# Side-chain changes in a minibinder against a Eubacteriales lipoprotein

Target, a lipoprotein from Eubacteriales: MTKKIYRTFFLIILLLLSLTSCQSQKNEASKDLTGIPVDISKTESVSIYYGSICYSFYDENKETISNVADLLRGFSLKEVPDGTLDSTTTYQIYFSNSKGQTGAVNVDEKGMFYLPDTKKYYQVDEGTFHLEELKKIYQDSMNAGGFDKSQCLIQ

Starting binder, 75 residues: DPYFDAMLKYFRENPDKAAELREIAKEAVQNFTPVTAEDLIDLGVKEEDVPPAFKQNDQGKSWHFLEKLFLALQQ

The predicted pose of the binder on its target:
């Protein structure tokens, strides 16, 4: 009787170890990011495009560049293999210098991220993305500039 | 800006190509991809007239350039 119970415990332990090992093996090597990669030290301008409004935010001010870049930090990202963006509610954010692009991210109002450099979709894993602060930066600039929607490239 | 002037002249003289560029740009926005230097060259823009932003795949500067171009073409 005791040997039969011992075999049952042993099999259960082996099964649990196998499940734990499988879960560890199914967890892919870290595809997480600590914020959006932006080379702020080499950045000379920031652009923000919002598909449903089509106002093109553009600024070379270092404080503005830093404020936008700071919104893209303070959280981690986890890959979403079959992600999509809603193009009508997507902010496209680009950082540039004279030689090219120093950072790029697309984020929709549902909190799905797309990184052009990796061609992958992500969601926030830990921390907070302050979308409402991004919207305020974009909308305040649009309103101050007297944006005419008839000038939209798309829509 | 000599790039802007050259492209504005070309697309004013070739309105069918300007319509094609607008459709390429529309698809690029929907797919979150840049309009490329190759796209412009395939439309008949001379390589020396292609702005650096398109050769660098700089989506922000490329969008800014195209937005100004399309506004000027409406006039």
């Amino acid at each position: 009787m005791t040997k039969k119970i011992y075999r049952t415990f042993f099999l259960i332990i082996l099964l649990l170890l196998s499940l734990t090992s499988c879960q560890s093996q199914k967890n892919e090597a870290s595809k997480d990011l600590t914020g959006i990669p932006v080379d702020i030290s080499k950045t000379e301008s920031v652009s923000i495009y919002y598909g449903s409004i089509c106002y093109s935010f553009y600024d070379e001010n270092k404080e503005t560049i830093s404020n936008v870049a700071d919104l893209l930090r303070g959280f981690s990202l986890k890959e979403v293999p079959d992600g999509t963006l809603d193009s009508t509610t997507t902010y496209q954010i680009y950082f540039s210098n004279s030689k090219g692009q120093t950072g790029a991210v697309n984020v929709d109002e549902k909190g799905m991220f797309y990184l052009p450099d990796t061609k992958k979709y992500y969601q926030v894993d830990e921390g907070t993305f302050h979308l409402e602060e991004l919207k305020k930066i974009y909308q305040d600039s649009m309103n101050a500039g007297g944006f005419d929607k008839s000038q939209c490239l798309i829509q | 800006d000599p790039y802007f002037d050259a492209m504005l002249k070309y697309f004013r003289e070739n309105p069918d190509k300007a319509a094609e560029l607008r459709e390429i740009a529309k698809e690029a926005v929907q797919n979150f991809t840049p309009v490329t230097a190759e796209d412009l060259i395939d439309l008949g823009v001379k390589e020396e007239d292609v702005p650096p932003a398109f050769k660098q795949n700089d989506q922000g500067k490329s969008w800014h350039f195209l937005e100004k171009l399309f506004l000027a073409l409406q006039q």

## The site

The site spanned the target's strands, neighbouring loops and C-terminal segment. In the starting design, binder F32 lay against target L85, S87, T90 and Q92. Binder Q56, D58, Q59 and K61 met the target stretch from Y94 to Q101. Further along helix 5, binder E67 touched target S56, while binder W63, F70 and L71 reached target Q151 or L153.

Binding was never measured, and all structures and outcomes here are computed predictions. Each mutant was built from the running best and compared with it. Changed positions always belong to the binder.

## Helix 5 and the preceding loop

For D to H at position 58, the predicted binding outlook was negative. The aspartate, in the loop before helix 5, had formed a hydrogen bond with target S96. The mutant could not be placed reliably on the target, so its contacts were unknown. A small carboxylate may suit the serine better than a bulkier ring does. The starting design remained the running best.

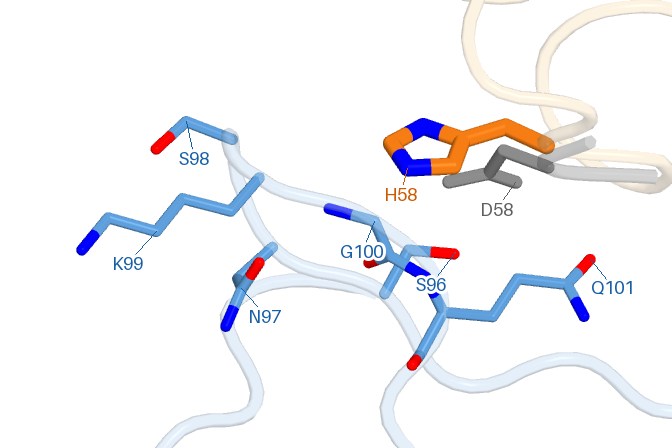
D to H at position 58 near target S96 and Q101, with the old side chain gray, the new one orange and target residues blue. Here and below, any dashes link polar atoms that lie close in one sampled model; some don't hold up in repeat predictions, and the text doesn't count them.

The binder was next modified by E to N at position 67, and its predicted affinity rose. Both side chains rested against target S56 from helix 5, and the only added contact was elsewhere, a hydrogen bond from binder Q74 to the backbone of target S150. A shorter, uncharged side chain may have let the helix settle more comfortably. This mutant became the running best.

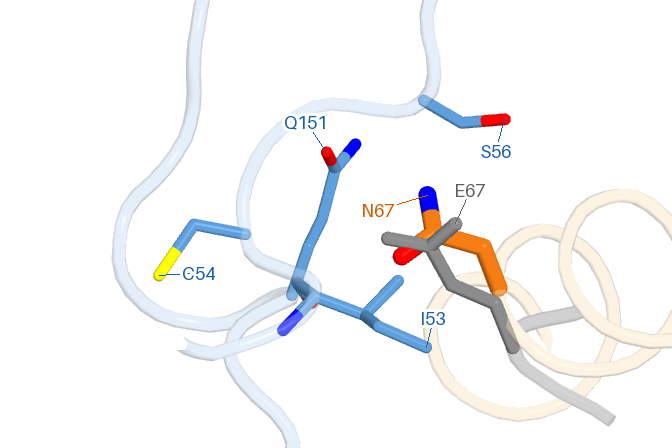
E to N at position 67, with target I53, C54, S56 and Q151.

Predicted affinity was severely compromised by G to W at position 60, which was discarded. The backbone of this helix 5 glycine had hydrogen-bonded to target Y49, and with tryptophan no trustworthy arrangement of the complex emerged. So close an approach probably left no room for a large side chain.

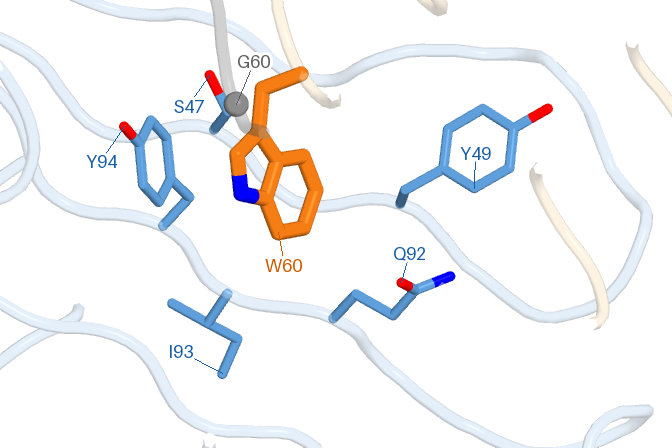
G to W at position 60, with target Y49, Q92 and Y94.

## Helices 2 and 4

The computed outlook for Q to A at position 30 was unfavorable, and the change was dropped. Both residues only grazed target S87 from helix 2, although the distant bond from binder Q74 to target S150 disappeared. The local contacts did not explain the result.

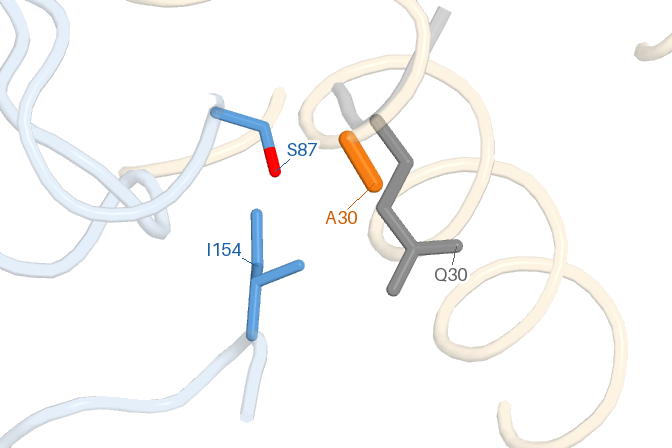
Q to A at position 30, with target S87 and I154.

With V to F at position 29, modelled affinity rose sharply. The valine in helix 2 had touched target I53 and I154. The phenylalanine lay against target Y49, G51, S52, I53 and Q92, and its backbone hydrogen-bonded to Q92. The ring apparently filled a space that valine could not. Binder N67 also gained hydrogen bonds to the backbone of target I53 and C54, while several contacts with target L153 and I154 were given up. This mutant became the running best.

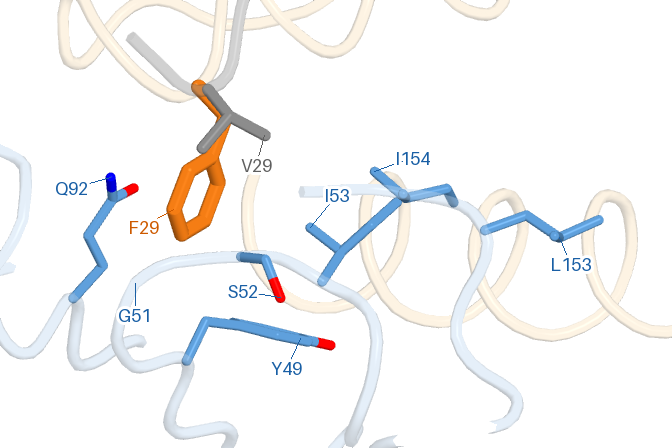
V to F at position 29, with target Y49, G51, S52, I53 and Q92.

Expected affinity was reduced by Q to R at position 56, which was not kept. The glutamine in helix 4 had only skimmed target S98, K99 and G100. Arginine made firmer contact with the latter two, but binder N67 lost both bonds to the target backbone. Placing a positive charge beside target K99 may have outweighed the closer fit.

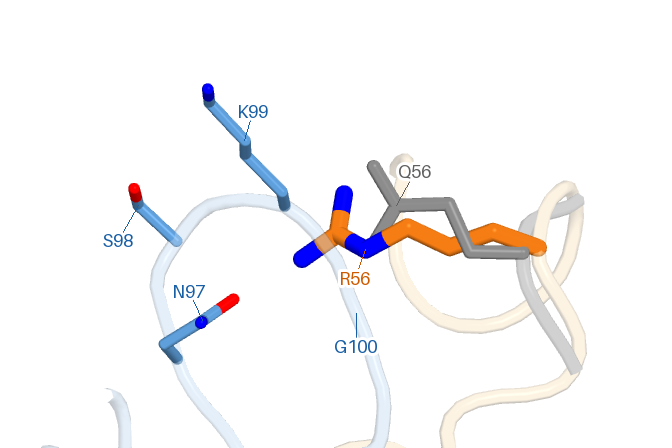
Q to R at position 56, with target S98, K99 and G100.

## Helix 5 and the flanking contacts

For W to F at position 63 together with Q to R at position 74, the predicted outlook was positive. The smaller ring at 63 kept target Y49 and I53 and added Y94, suggesting a better fit among these side chains. At the far end of helix 5, residue 74 exchanged contact with target L153 for contact with Q151 and a hydrogen bond to its backbone. Binder F29 gained target S87, binder F32 gained target Y114, and binder Q56 bonded to the backbone of target S98. Neither change could be credited alone, and both entered the running best.

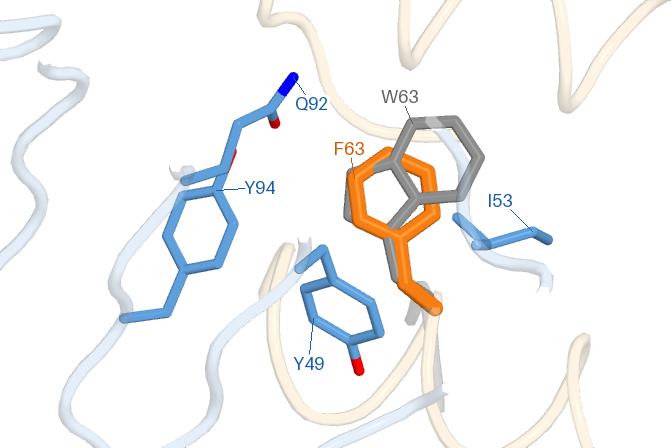
W to F at position 63, with target Y49, I53 and Y94.

The binder was then given K to H at position 26 and F to M at position 63, and its computed affinity fell steeply. Residue 26, in helix 2, went from brushing target Q155 to resting on I154. Methionine kept target Y49 but lost I53 and Y94, perhaps because a flexible chain covered less surface than a ring. The two effects could not be separated, and neither change was retained.

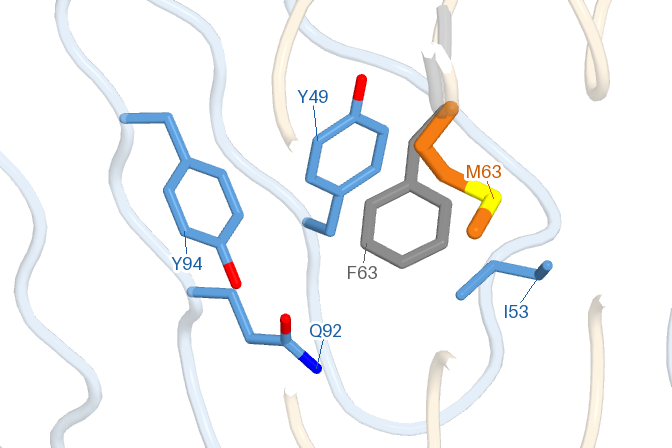
F to M at position 63, with target Y49, I53 and Y94.

Predicted affinity was essentially unaltered by Q to L at position 56. Leucine preserved the contacts with target K99 and G100 but could not make the hydrogen bond to the S98 backbone. That bond therefore seemed dispensable when a neutral side chain still covered the loop. The running best kept its glutamine.

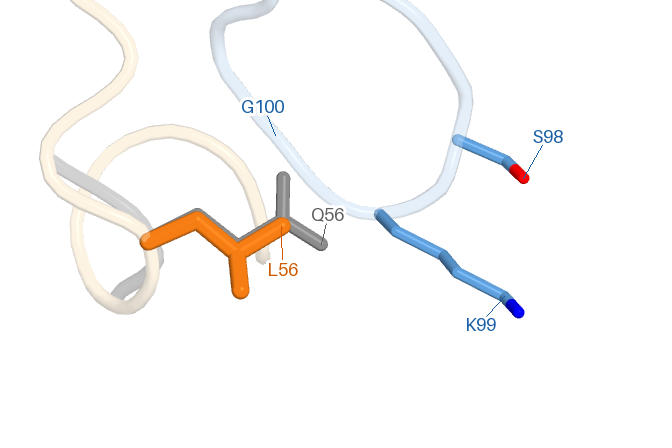
Q to L at position 56, with target S98, K99 and G100.

The modelled outlook for D to E at position 58 with F to I at position 63 was strongly negative. The longer acid lost the bond to target S96 and moved from Q101 to G100. Isoleucine, like methionine, held only target Y49 of the ring's former partners. Either loss could have mattered, and the pair was set aside.

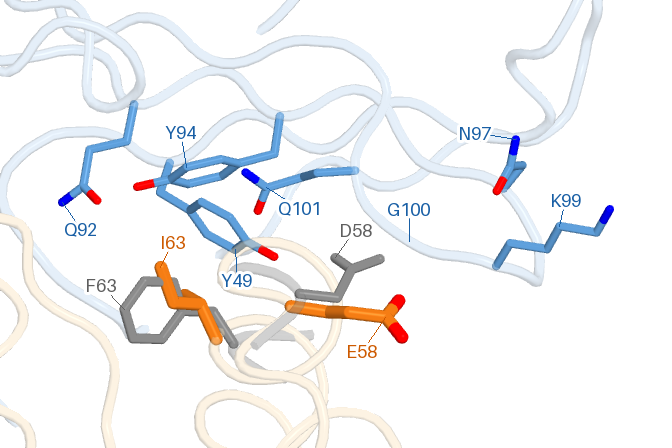
F to I at position 63 and D to E at position 58, with target Y49, Y94, G100 and Q101.

When F to L at position 32 was combined with L to Y at position 71, expected affinity dropped markedly. Leucine in the loop after helix 2 kept target Q92, N106 and Y114 but no longer reached L85, S87 or T90. The tyrosine in helix 5 met target L153 instead of Q151, and binder Q59 lost its hydrogen bond to target Y94. Reduced coverage at 32 was a plausible cause, though it was not isolated. Both changes were discarded.

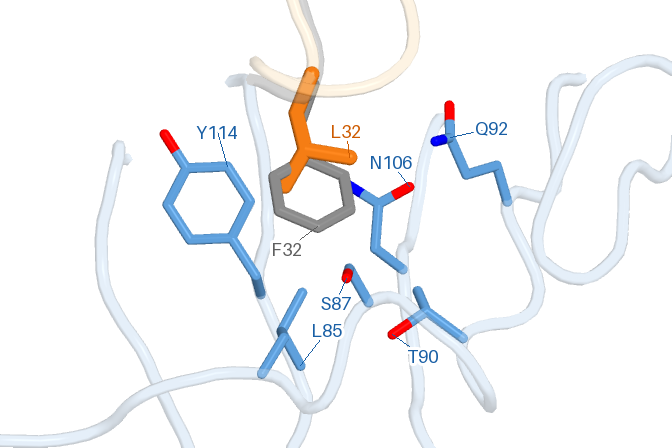
F to L at position 32, with target L85, S87, T90, Q92, N106 and Y114.

## Contacts with the target's strands and loops

Computed affinity was heavily compromised by F to I at position 29 with R to Q at position 74, and neither was adopted. Isoleucine kept the backbone bond to target Q92 but rested on I154 in place of the ring's broad patch. Glutamine lost target Q151 and found no stable partner. Contacts thus thinned at both sites, leaving the share of each unclear.

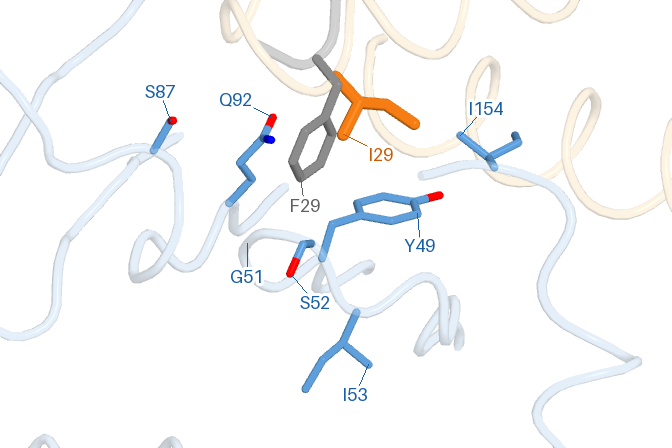
F to I at position 29, with target Y49, G51, S52, I53, Q92 and I154.

For Q to K at position 56, the predicted outlook was very poor, and the change was rejected. Lysine retained the bond to the backbone of target S98 but lost contact with K99 and G100. Since arginine had also fared badly and leucine had been tolerated, repulsion from target K99 was a reasonable explanation.

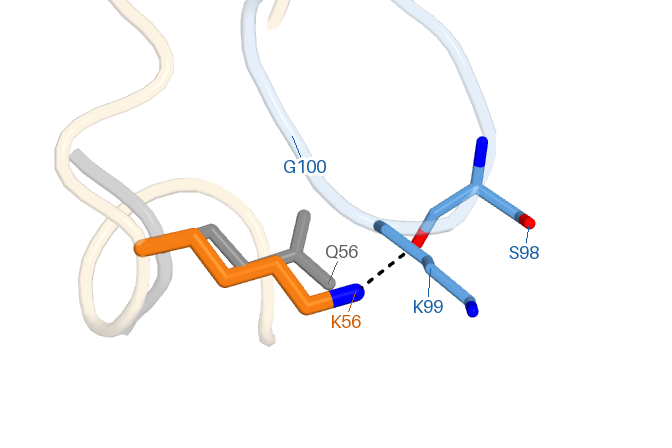
Q to K at position 56, with target S98, K99 and G100.

The binder was modified by F to E at position 29, and its modelled affinity fell substantially. Glutamate made only glancing contact with target G51, Q92 and I154, and the backbone bond to Q92 was gone. A charged group was probably a poor match for the surface around target Y49 and I53. The phenylalanine stayed.

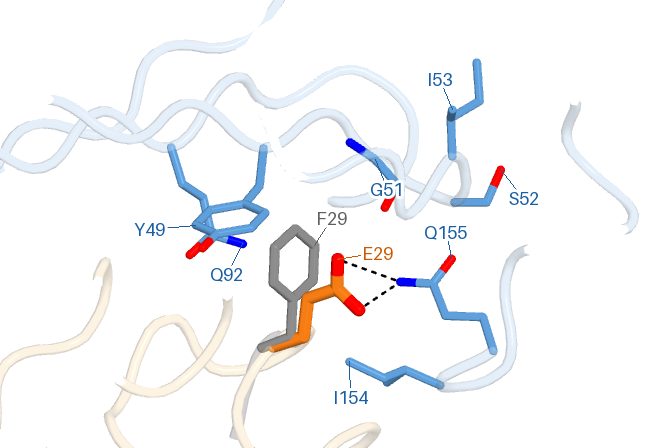
F to E at position 29, with target Y49, G51, I53, Q92 and I154.

Predicted affinity was lowered by K to P at position 61, which was not carried forward. Lysine had lain against target S96 and bonded to the N97 backbone, whereas proline touched Q101. Nearby contacts rearranged, with binder Q56 switching its hydrogen bond from target S98 to K99. Proline lacks both lysine's reach and a backbone NH, and it may have distorted the beginning of helix 5.

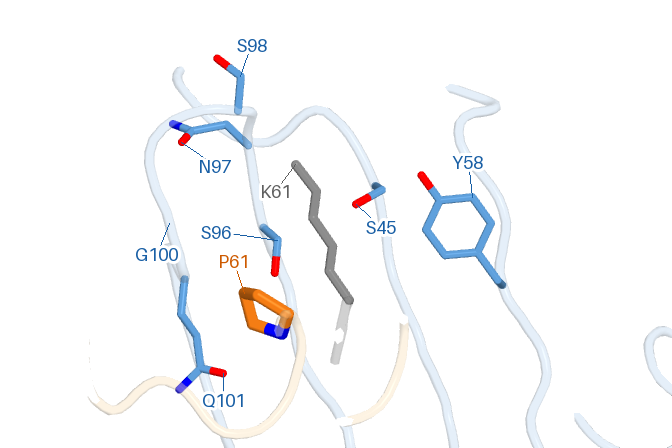
K to P at position 61, with target S96, N97 and Q101.

The computed outlook for F to V at position 29 with Q to R at position 56 was decidedly negative. Valine kept only target I53 and the backbone bond to Q92. Arginine stayed against target K99 and G100 but lacked the bond to S98. The result fitted the earlier behavior of both positions, and the running best was unchanged.

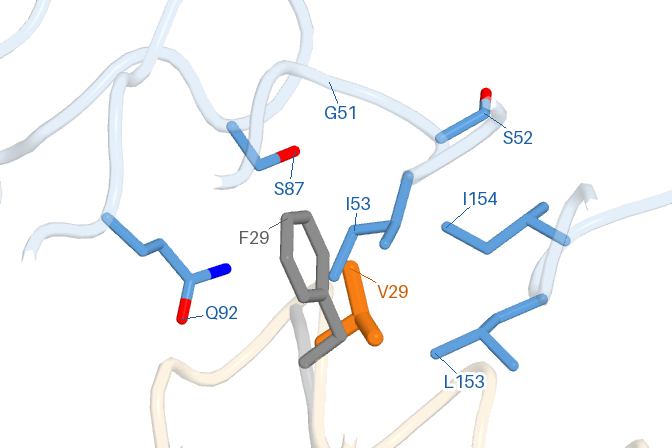
F to V at position 29, with target G51, S52, I53, S87 and Q92.

With F to D at position 63, expected affinity declined sharply, and the mutant was dropped. Aspartate touched target Y49 but not I53 or Y94, and binder F29 lost some of its contacts, including the bond to target Q92. This single change suggested that a short, charged residue could not replace the ring, which may also have helped to seat F29.

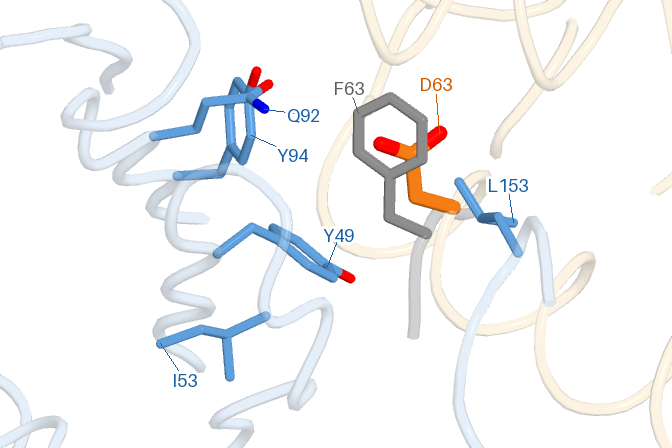
F to D at position 63, with target Y49, I53, Q92 and Y94.

Modelled affinity was greatly compromised by F to V at position 29 alone, so phenylalanine was retained. Valine preserved the backbone bond to target Q92 but otherwise rested only on I154, and binder Q59 lost a hydrogen bond to target Q101. Hydrophobicity by itself seemed insufficient without the ring's size and shape.

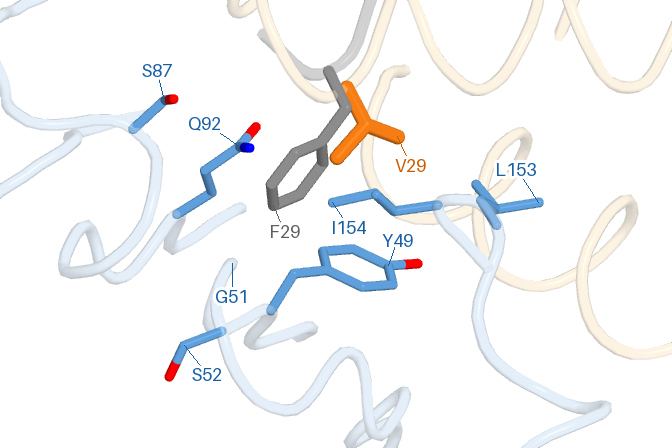
F to V at position 29, with target Y49, G51, S52, Q92 and I154.

For Q to L at position 59 with R to T at position 74, the predicted outlook was strongly unfavorable. Leucine in helix 5 kept its contact with target Y94 and its backbone bond to Q101, but could not replace glutamine's side-chain hydrogen bonds to both. Threonine touched target L153 instead of bonding to Q151. Lost polar contacts at either position could have been responsible, and neither change was kept.

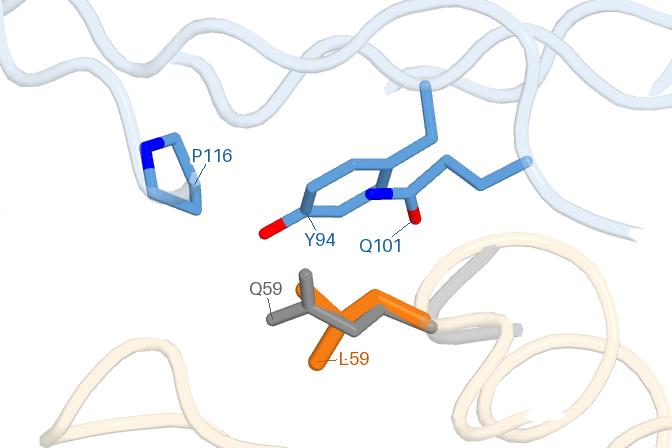
Q to L at position 59, with target Y94, Q101 and P116.

## The interface as a whole

The best design carried V to F at position 29, W to F at position 63, E to N at position 67 and Q to R at position 74. It was predicted to bind far better than the starting design, with a confidently modelled interface.

Its sequence: DPYFDAMLKYFRENPDKAAELREIAKEAFQNFTPVTAEDLIDLGVKEEDVPPAFKQNDQGKSFHFLNKLFLALRQ

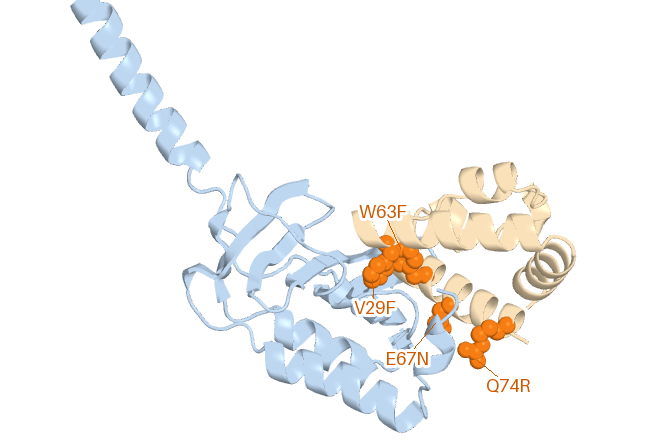
The whole final complex, with the target pale blue, the binder pale orange and side chains that differ from the start as orange spheres.

The predictions favored aromatic coverage of the surface around target Y49, I53 and Q92. The clearest preference was for phenylalanine at binder position 29, where every design with a smaller or charged residue fared much worse. Phenylalanine was also favored at 63, against target Y49, I53 and Y94, and at 32, spanning target L85 and Y114, although that evidence came mostly or wholly from paired changes.

Around the rings, the predictions favored glycine at binder position 60 for a close approach to target Y49, aspartate at 58 for target S96, lysine at 61 for the target N97 backbone, and asparagine at 67 for the backbone of target I53 and C54. Glutamine was preferred to alanine at 30. Glutamine at 59, bonding to target Y94 and Q101, and arginine at 74, bonding to target Q151, were supported only in combinations. Position 56 accepted neutral glutamine or leucine. The features predicted to weaken binding were positive charge at 56, acids at 29 or 63, a large ring at 60, histidine at 58 and proline at 61.